The target is a CopY family transcriptional regulator from Lachnospiraceae.

Target sequence: MKISISDSEMKVMEKIWECGEMIAVADVVTSLNKDGKTWTHQTVGTFLKRLETKGMVASSKKGKSLYYFPLLSKEEFYSKEAENFLQSKFKGSLKNFLSAFSSGKKLSEDEIKDLKDWFNDINHK

Starting nanobody, numbered sequentially along the chain: QLQLVESGGGLVQAGGSMRLSCAASRNIDSDLVGWHRQAPGKQRELVAKISSLGTTYADSVKGRFTISRDNTKNTVYLQMNSLKVEDTAVYYCAANDLDIYEAYWGQGTQVTVSS

Folding the sequences together gives this model.
């Protein structure tokens, strides 16, 4: 089992993706405090360092200040997470995943139509 | 462990071309690989990246730079055409192993564009 991104680390990462550019630790703290978090500068800095070690962000100095920026987009991250999930739990089979999902709840006709349309667009483009 | 070695930098006249190489110590087909740059007094910025989802370019280099991969040589390239003085920077290769959540960086190679 490999190391994953924790819920706390993901909350910090979401702020990095929202910015889309370089952001200082203090600005991440400010953004999290608007969400009702009470994390200190030191705590957020610790999570940023962990994210950096995990290859999610990189740091860069500008003057005396340390700034962080994303190394991968939110789309790239969740695409890989979906792939890993399918591989580890469903042998890489999207059909097996959908079968398991639908055994607990029937897909509506609209949902089935949306899926058919989506597959037609992806596979024939 | 993954080692990345950049090469191909140097001095070039504005309007010229240059190709950077990033040689990897293992296969990087599944990695997200990017070129970043940092000019003096400026923040590091993404220039181009390549992954299974395709390629991405900074607006300032679109149409001039092309990232490509040769998986038989474990090498990622950055072809830089129509170079401008503002392209002067240290260029870094970075690879993300998305299976284990690790990032690896090269040491950087200097590109200097003279007018």
């Amino acid at each position: 089992m490999k190391i994953s991104i924790s819920d706390s680390e993901m909350k910090v990462m979401e702020k990095i993706w929202e910015c889309g550019e370089m952001i200082a630790v203090a600005d991440v703290v400010t953004s999290l405090n608007k969400d009702g978090k009470t994390w200190t500068h030191q705590t957020v800095g610790t999570f940023l360092k962990r994210l950096e070690t995990k290859g999610m962000v990189a740091s860069s100095k500008k003057g005396k200040s340390l700034y962080y920026f994303p190394l991968l987009s939110k789309e790239e991250f969740y695409s890989k997470e979906a792939e890993n999930f399918l591989q580890s739990k469903f042998k890489g089979s999207l059909k097996n995943f959908l079968s398991a999902f639908s055994s607990g709840k029937k897909l509506s006709e609209d949902e089935i139509k949306d899926l058919k349309d989506w597959f037609n667009d992806i596979n024939h483009k | 462990q993954l080692q990345l070695v950049e090469s191909g930098g140097g001095l070039v006249q504005a309007g010229g071309s240059m190709r950077l190489s990033c040689a990897a110590s293992r296969n990087i087909d599944s990695d997200l690989v990017g070129w970043h740059r940092q000019a003096p007094g400026k923040q590091r910025e993404l220039v181009a990246k390549i992954s299974s989802l395709g390629t991405t370019y900074a607006d300032s280099v679109k149409g001039r730079f092309t990232i490509s991969r040769d998986n038989t040589k474990n090498t990622v390239y950055l072809q830089m055409n129509s170079l401008k003085v503002e392209d002067t920077a240290v260029y870094y290769c970075a690879a993300n192993d998305l299976d284990i959540y690790e990032a690896y960086w090269g040491q950087g190679t200097q590109v200097t564009v003279s007018s």

Every structure and outcome here is computed, and none rests on a binding measurement.

The first design changes the binder's Tyr101, in CDR3, to Val. The tyrosine lies against the target's Ile5, Lys54, Met56 and Phe77 and forms a hydrogen bond with Glu81. The note on Tyr101 to Val: predicted binding goes down sharply. The variant cannot be placed on the target with confidence, perhaps because a short, branched side chain cannot reach across the patch that the ring covers.

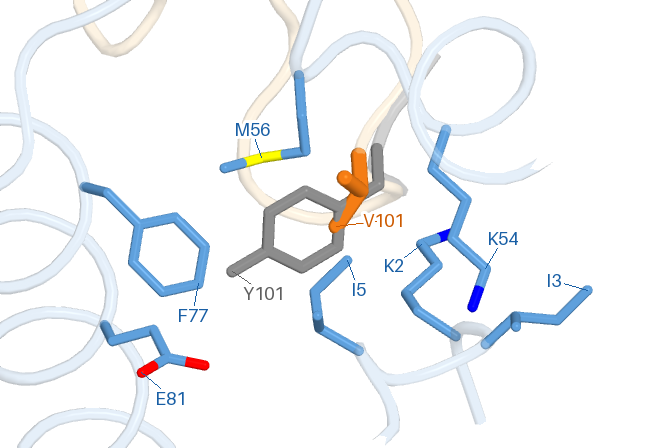
Binder Tyr101 to Val near target Ile5, Lys54, Met56, Phe77 and Glu81, with the old side chain gray, the new one orange and target residues blue. Only one of the repeated predictions is pictured each time, with dashes for its possible hydrogen bonds; the text counts only contacts that most of the models share.

Again from the start, binder Tyr101 becomes Asn, giving up the ring beside target Met56 and Phe77. This substitution seems to diminish predicted affinity greatly, and no reliable complex emerges. Asparagine can form hydrogen bonds, but it is probably too short and polar to cover this largely nonpolar surface.

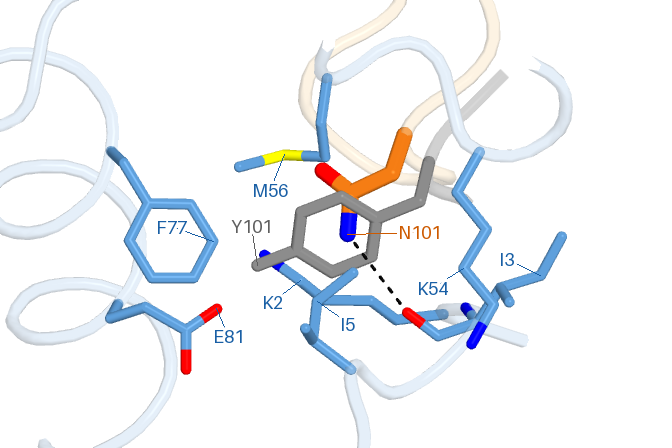
Binder Tyr101 to Asn, with target Ile5, Lys54, Met56, Phe77 and Glu81.

The next design pairs Asn96 to Asp with Tyr101 to Phe, both in CDR3. Asn96 hydrogen-bonds to the backbone of target Gly55 and touches Leu71, while Tyr101 bonds to target Glu81. After these substitutions, the binder is predicted to bind far more loosely, and its position is uncertain. A charge beside Leu71 could be costly, as could losing the tyrosine hydroxyl, but the two effects cannot be separated.

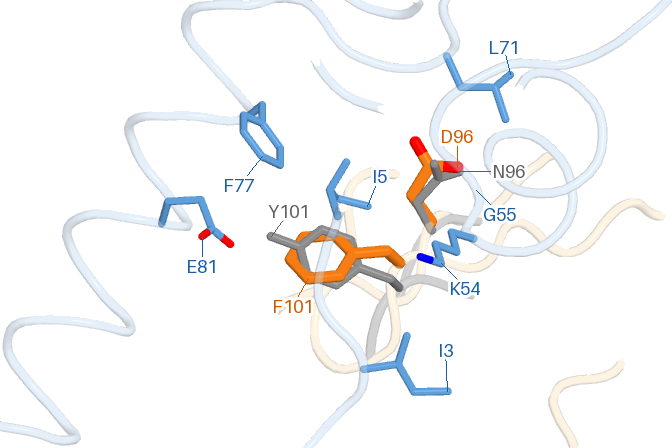
Binder Asn96 to Asp and Tyr101 to Phe, laid onto the earlier design's pose near target Gly55, Leu71, Phe77 and Glu81.

Another CDR3 pair is Tyr101 to Ala with Ala103 to Leu. Tyr101 covers the patch around target Met56, whereas Ala103 only grazes target Thr53, Gly55 and Leu71. Consider this combination, which worsens computed binding severely and yields no dependable arrangement. Removing the ring may be enough to explain that, so the effect of leucine at 103 remains unknown.

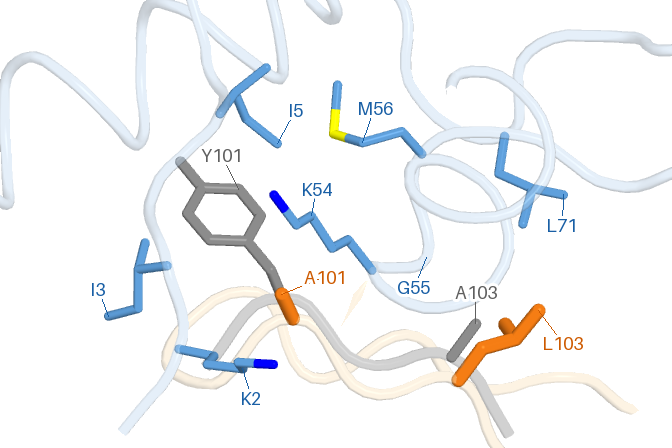
Binder Tyr101 to Ala and Ala103 to Leu, with target Ile5, Lys54, Gly55, Met56 and Leu71.

Binder Leu98, also in CDR3, rests against target Leu72 and Lys80, and here it becomes Asp. It would seem that Leu98 to Asp leaves predicted affinity much lower. The binder finds no convincing placement. Although aspartate could in principle pair with Lys80, the result suggests that this spot needs nonpolar contact with Leu72 and the lysine's hydrocarbon stem.

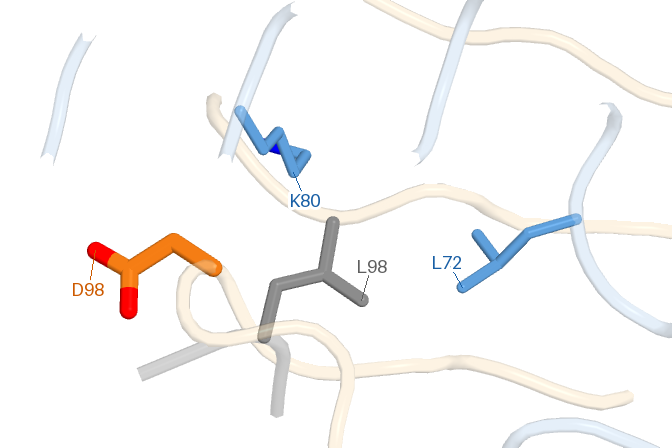
Binder Leu98 to Asp beside target Leu72 and Lys80.

Glu102 to Trp puts a large ring at a CDR3 position that only brushes target Thr53, Lys54 and Gly55. The note on this substitution: modelled binding goes down steeply. There is no trustworthy complex from which to read new contacts. Since the glutamate has little contact to lose, the bulk of tryptophan may be crowding the interface or disturbing the loop.

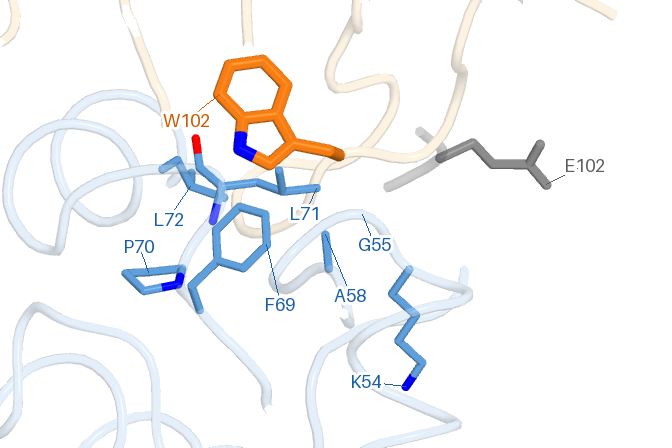
Binder Glu102 to Trp, laid onto the earlier design's pose near target Lys54, Gly55, Phe69 and Leu71.

In CDR2, binder Leu53 leans on target Glu76 and Ser79. Leu53 to Trp seems to leave predicted affinity intact, so the start remains the best design so far. The tryptophan keeps the Ser79 contact and loses Glu76, while the backbone of binder Leu98 gains a hydrogen bond to target Asn84. The site apparently has room for a ring, and the gain and loss may offset each other.

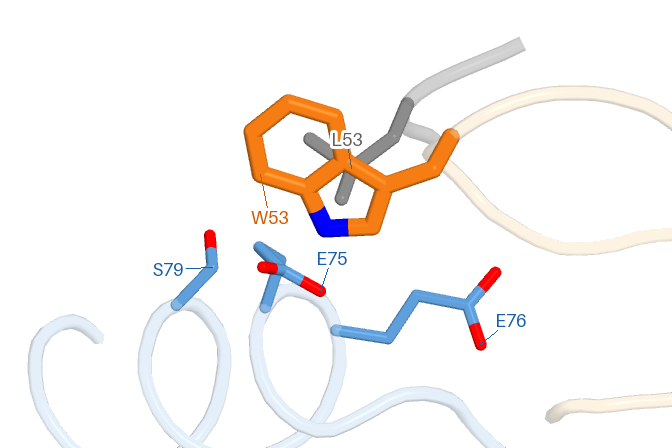
Binder Leu53 to Trp, with target Glu75, Glu76 and Ser79.

Asn96 to Val replaces the CDR3 amide that bonds to the backbone of target Gly55 and touches Leu71. After this substitution, the binder is expected to bind tighter, making this the best design so far. Val96 keeps the Leu71 contact without the hydrogen bond, and binder Leu53 now reaches target Glu75. A small nonpolar group probably suits the neighboring leucine better than an amide, which must shed water to sit there. Val96 is carried forward.

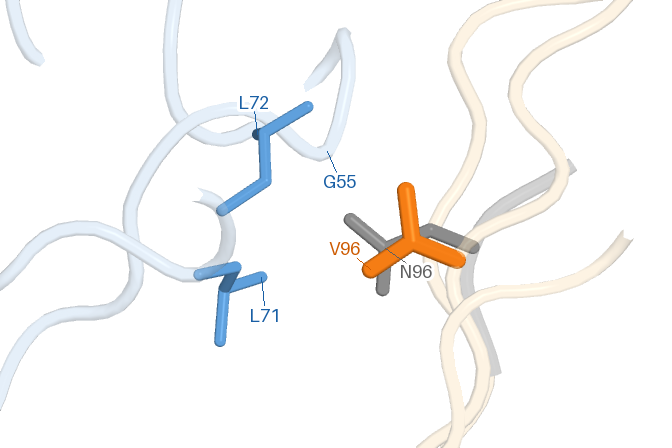
Binder Asn96 to Val among target Gly55, Leu71 and Leu72.

On that background, Ser51 in CDR2 hydrogen-bonds to target Glu76. Consider Ser51 to Asp, which worsens predicted binding by a wide margin. The aspartate sits close to Glu76, and binder Leu53 loses its contact with target Glu75. The likely cause is the exchange of a hydrogen bond for repulsion between negative charges.

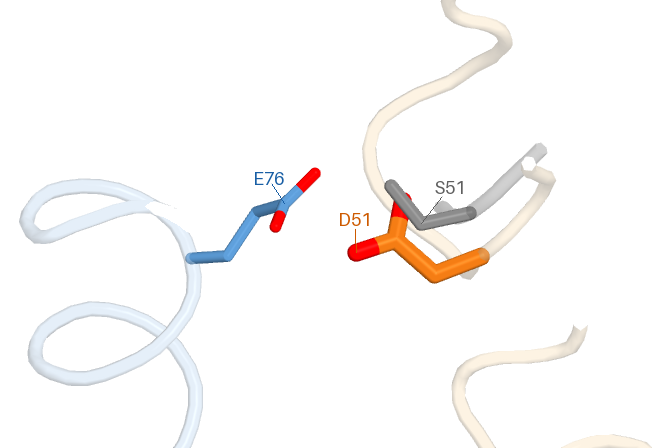
Binder Ser51 to Asp next to target Glu76.

Tyr101 to Lys is made on the Val96 design, where the tyrosine touches target Ile3, Lys54, Met56 and Phe77 and bonds to Glu81. It would seem that the substitution leaves computed affinity about where it was, and Tyr101 stays. The lysine lies along target Ile5, Lys54 and Phe77 and forms a salt bridge with Glu81. Its long stem plausibly stands in for the ring, which suggests that reach matters more here than aromatic character.

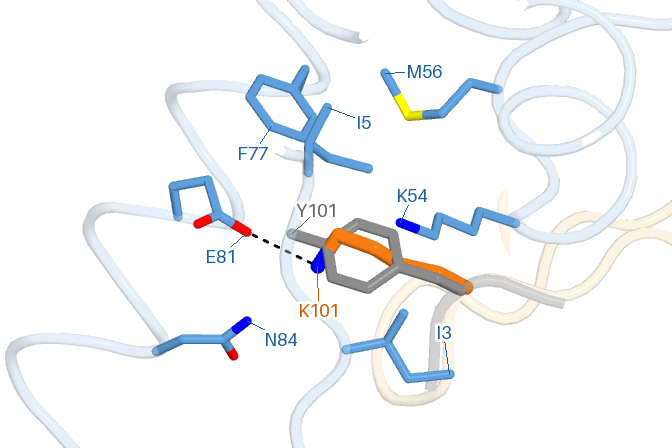
Binder Tyr101 to Lys, with target Ile3, Ile5, Lys54, Met56, Phe77 and Glu81.

Leu53 to Asn and Val96 to Tyr come together. Binder Leu53 touches target Glu75 and Glu76, and binder Val96 touches target Leu71. The note on this pair: predicted binding goes down a long way, with no credible docked structure. Tyrosine may be too large for the space at 96, or asparagine may give up useful packing at 53, but neither is tested alone.

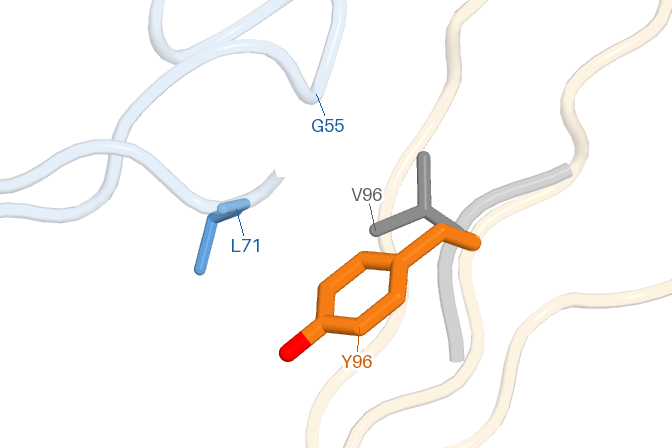
Binder Val96 to Tyr near target Gly55 and Leu71.

The following design combines Ser51 to Asp with Tyr101 to Leu, replacing the binder's hydrogen-bond partners for target Glu76 and Glu81, respectively. The pair seems to diminish modelled affinity greatly. Asp51 again lies near the like charge of Glu76, and binder Leu53 loses target Glu75. Leu101 contacts target Ile3, Ile5, Lys54 and Met56, and its backbone bonds to that of Gly55, while binder Gln43 picks up target Tyr67. Because Asp51 alone causes a large predicted loss, this design says little about leucine at 101.

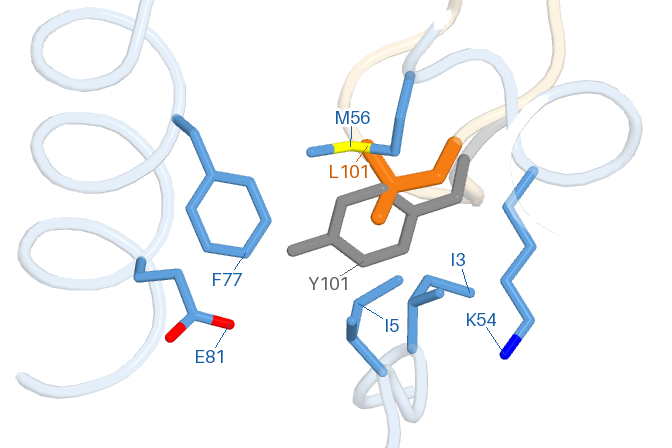
Binder Tyr101 to Leu, with target Ile3, Ile5, Lys54, Met56, Phe77 and Glu81.

Glu102 to Arg reverses the charge of a CDR3 residue that sits just within reach of target Lys54 and Gly55. After this substitution, the binder is predicted to bind tighter, and Arg102 joins Val96 in the best design so far. The arginine makes only glancing contact with target Thr53, Lys54 and Gly55, so the contacts do not explain the gain.

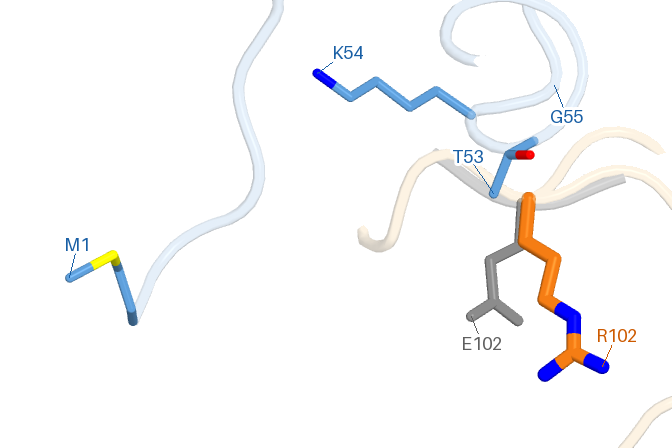
Binder Glu102 to Arg near target Thr53, Lys54 and Gly55.

From there, Leu32 to Val in CDR1 is paired with Tyr101 to Met. Leu32 touches target Leu72 and Glu76, while Tyr101 spans target Ile3, Ile5, Lys54, Met56 and Phe77 and bonds to Glu81. Consider this pair, which improves computed binding and is carried forward in the best design so far. Val32 keeps the same partners, Met101 touches target Lys54, Met56 and Phe77, and binder Val96 gains target Leu72. The bond to Glu81 therefore looks dispensable. Flexible methionine may fit its patch well, or the smaller valine may let the surfaces settle closer, but neither can be credited separately.

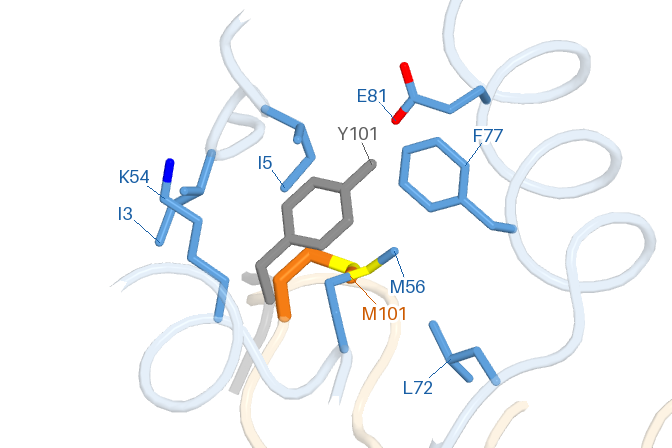
Binder Tyr101 to Met, with target Ile3, Ile5, Lys54, Met56, Phe77 and Glu81.

Val32 to Ile adds a carbon to the binder side chain facing target Leu72 and Glu76. It would seem that this leaves predicted affinity essentially where it was, so Val32 stays. Isoleucine touches the same residues. Binder Met101 gains target Ile3 and Ile5 but loses Phe77, and binder Val96 loses target Leu72. Position 32 appears to tolerate a small difference in nonpolar size.

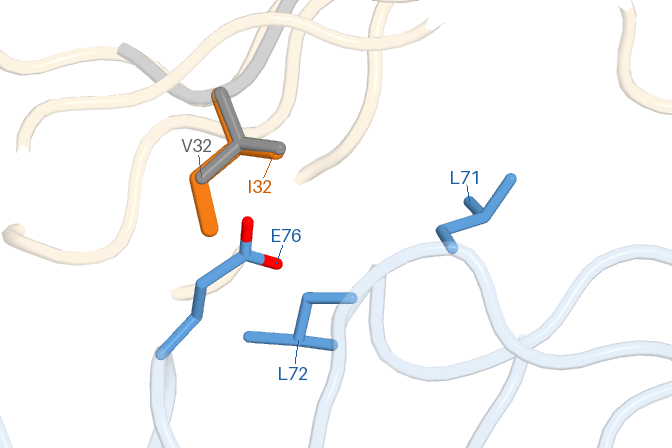
Binder Val32 to Ile beside target Leu71, Leu72 and Glu76.

Val32 to Lys brings a positive charge to the same contact with target Leu72 and Glu76. The note on this substitution: expected binding goes down. The lysine keeps both partners and adds a hydrogen bond to the backbone of target Leu71, but binder Ser51 loses its packing against Glu76. The new bond may not repay the cost of fitting a long, charged side chain into this space.

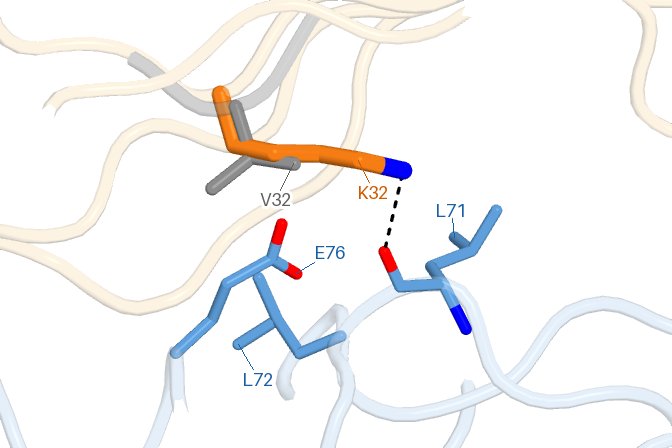
Binder Val32 to Lys beside target Leu71, Leu72 and Glu76.

Arg102 to Ala trims away the CDR3 side chain that skims target Thr53, Lys54 and Gly55. It seems to leave predicted affinity intact, and Arg102 is retained. Alanine makes the same faint contacts. The earlier gain at this position may thus owe more to removing glutamate than to adding a positive charge.

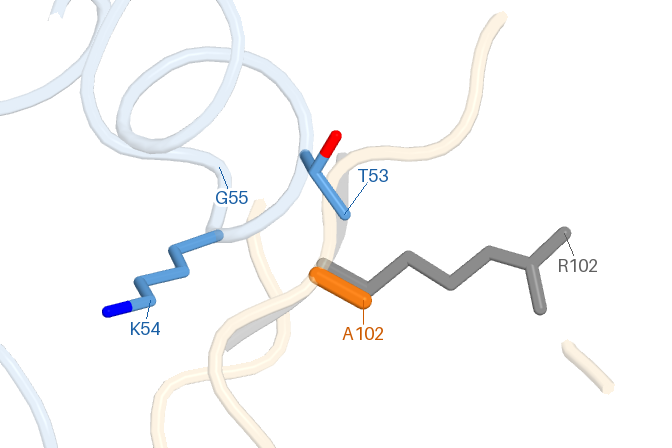
Binder Arg102 to Ala near target Thr53, Lys54 and Gly55.

Leu98 to Val shortens the CDR3 side chain that rests on target Leu72 and Lys80, while keeping it nonpolar. After this substitution, the binder is predicted to bind much more loosely, and its place on the target becomes unclear. Taken with the aspartate variant, this suggests that nonpolar character alone is insufficient and that leucine's length and shape matter.

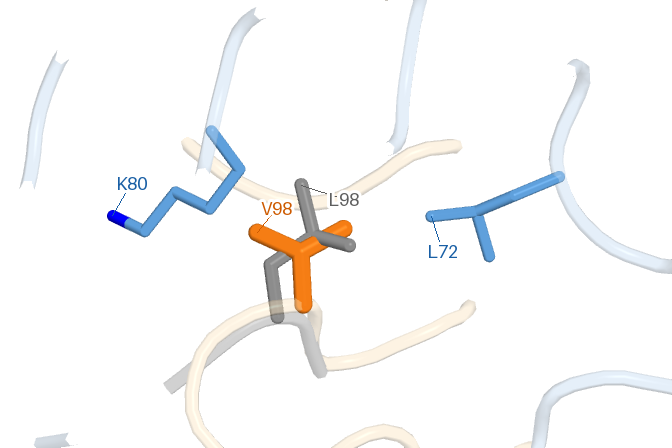
Binder Leu98 to Val beside target Leu72 and Lys80.

The best design overall carries Leu32 to Val, Asn96 to Val, Tyr101 to Met and Glu102 to Arg. Its predicted binding is far better than that of the start, and its interface is modelled with confidence.

Final sequence: QLQLVESGGGLVQAGGSMRLSCAASRNIDSDVVGWHRQAPGKQRELVAKISSLGTTYADSVKGRFTISRDNTKNTVYLQMNSLKVEDTAVYYCAAVDLDIMRAYWGQGTQVTVSS

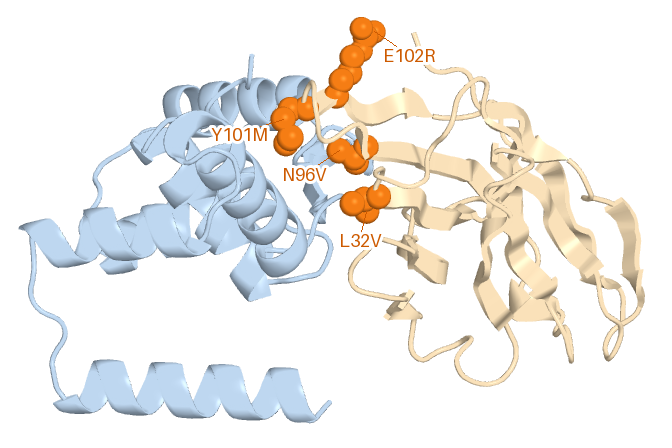
The whole final complex, with the target pale blue, the binder pale orange and the side chains that differ from the start as orange spheres.

Against this target, the predictions favor a CDR3 built around well-sized nonpolar side chains: valine at 96 against target Leu71 and Leu72, and leucine at 98 against target Leu72 and Lys80. Binder position 101 needs enough reach to lie along target Lys54 and Phe77, which methionine, tyrosine and lysine all provide. At binder position 102, arginine or alanine is preferred to glutamate, and at 32 in CDR1, valine and isoleucine serve about equally.

Complementary polar contacts surround this core. Binder Lys49 and Ser51 meet target Glu76 with a salt bridge and a hydrogen bond, and binder Asp99 pairs with target Lys80. Binder Leu53 rests on target Glu75 and Glu76, at a position that also accepts tryptophan. From the framework, His36 touches target Phe69, Gln43 touches target Met22 and Lys62, and Trp105 touches target Leu71. These framework residues, like Lys49 and Asp99, are never varied, so their value is inferred from the modelled structure alone.

The predictions disfavor, on the binder, an acid at 51, lysine at 32, aspartate or valine at 98, short side chains at 101 and tryptophan at 102. Aspartate and tyrosine at 96 also call for caution, though each appears only alongside another substitution.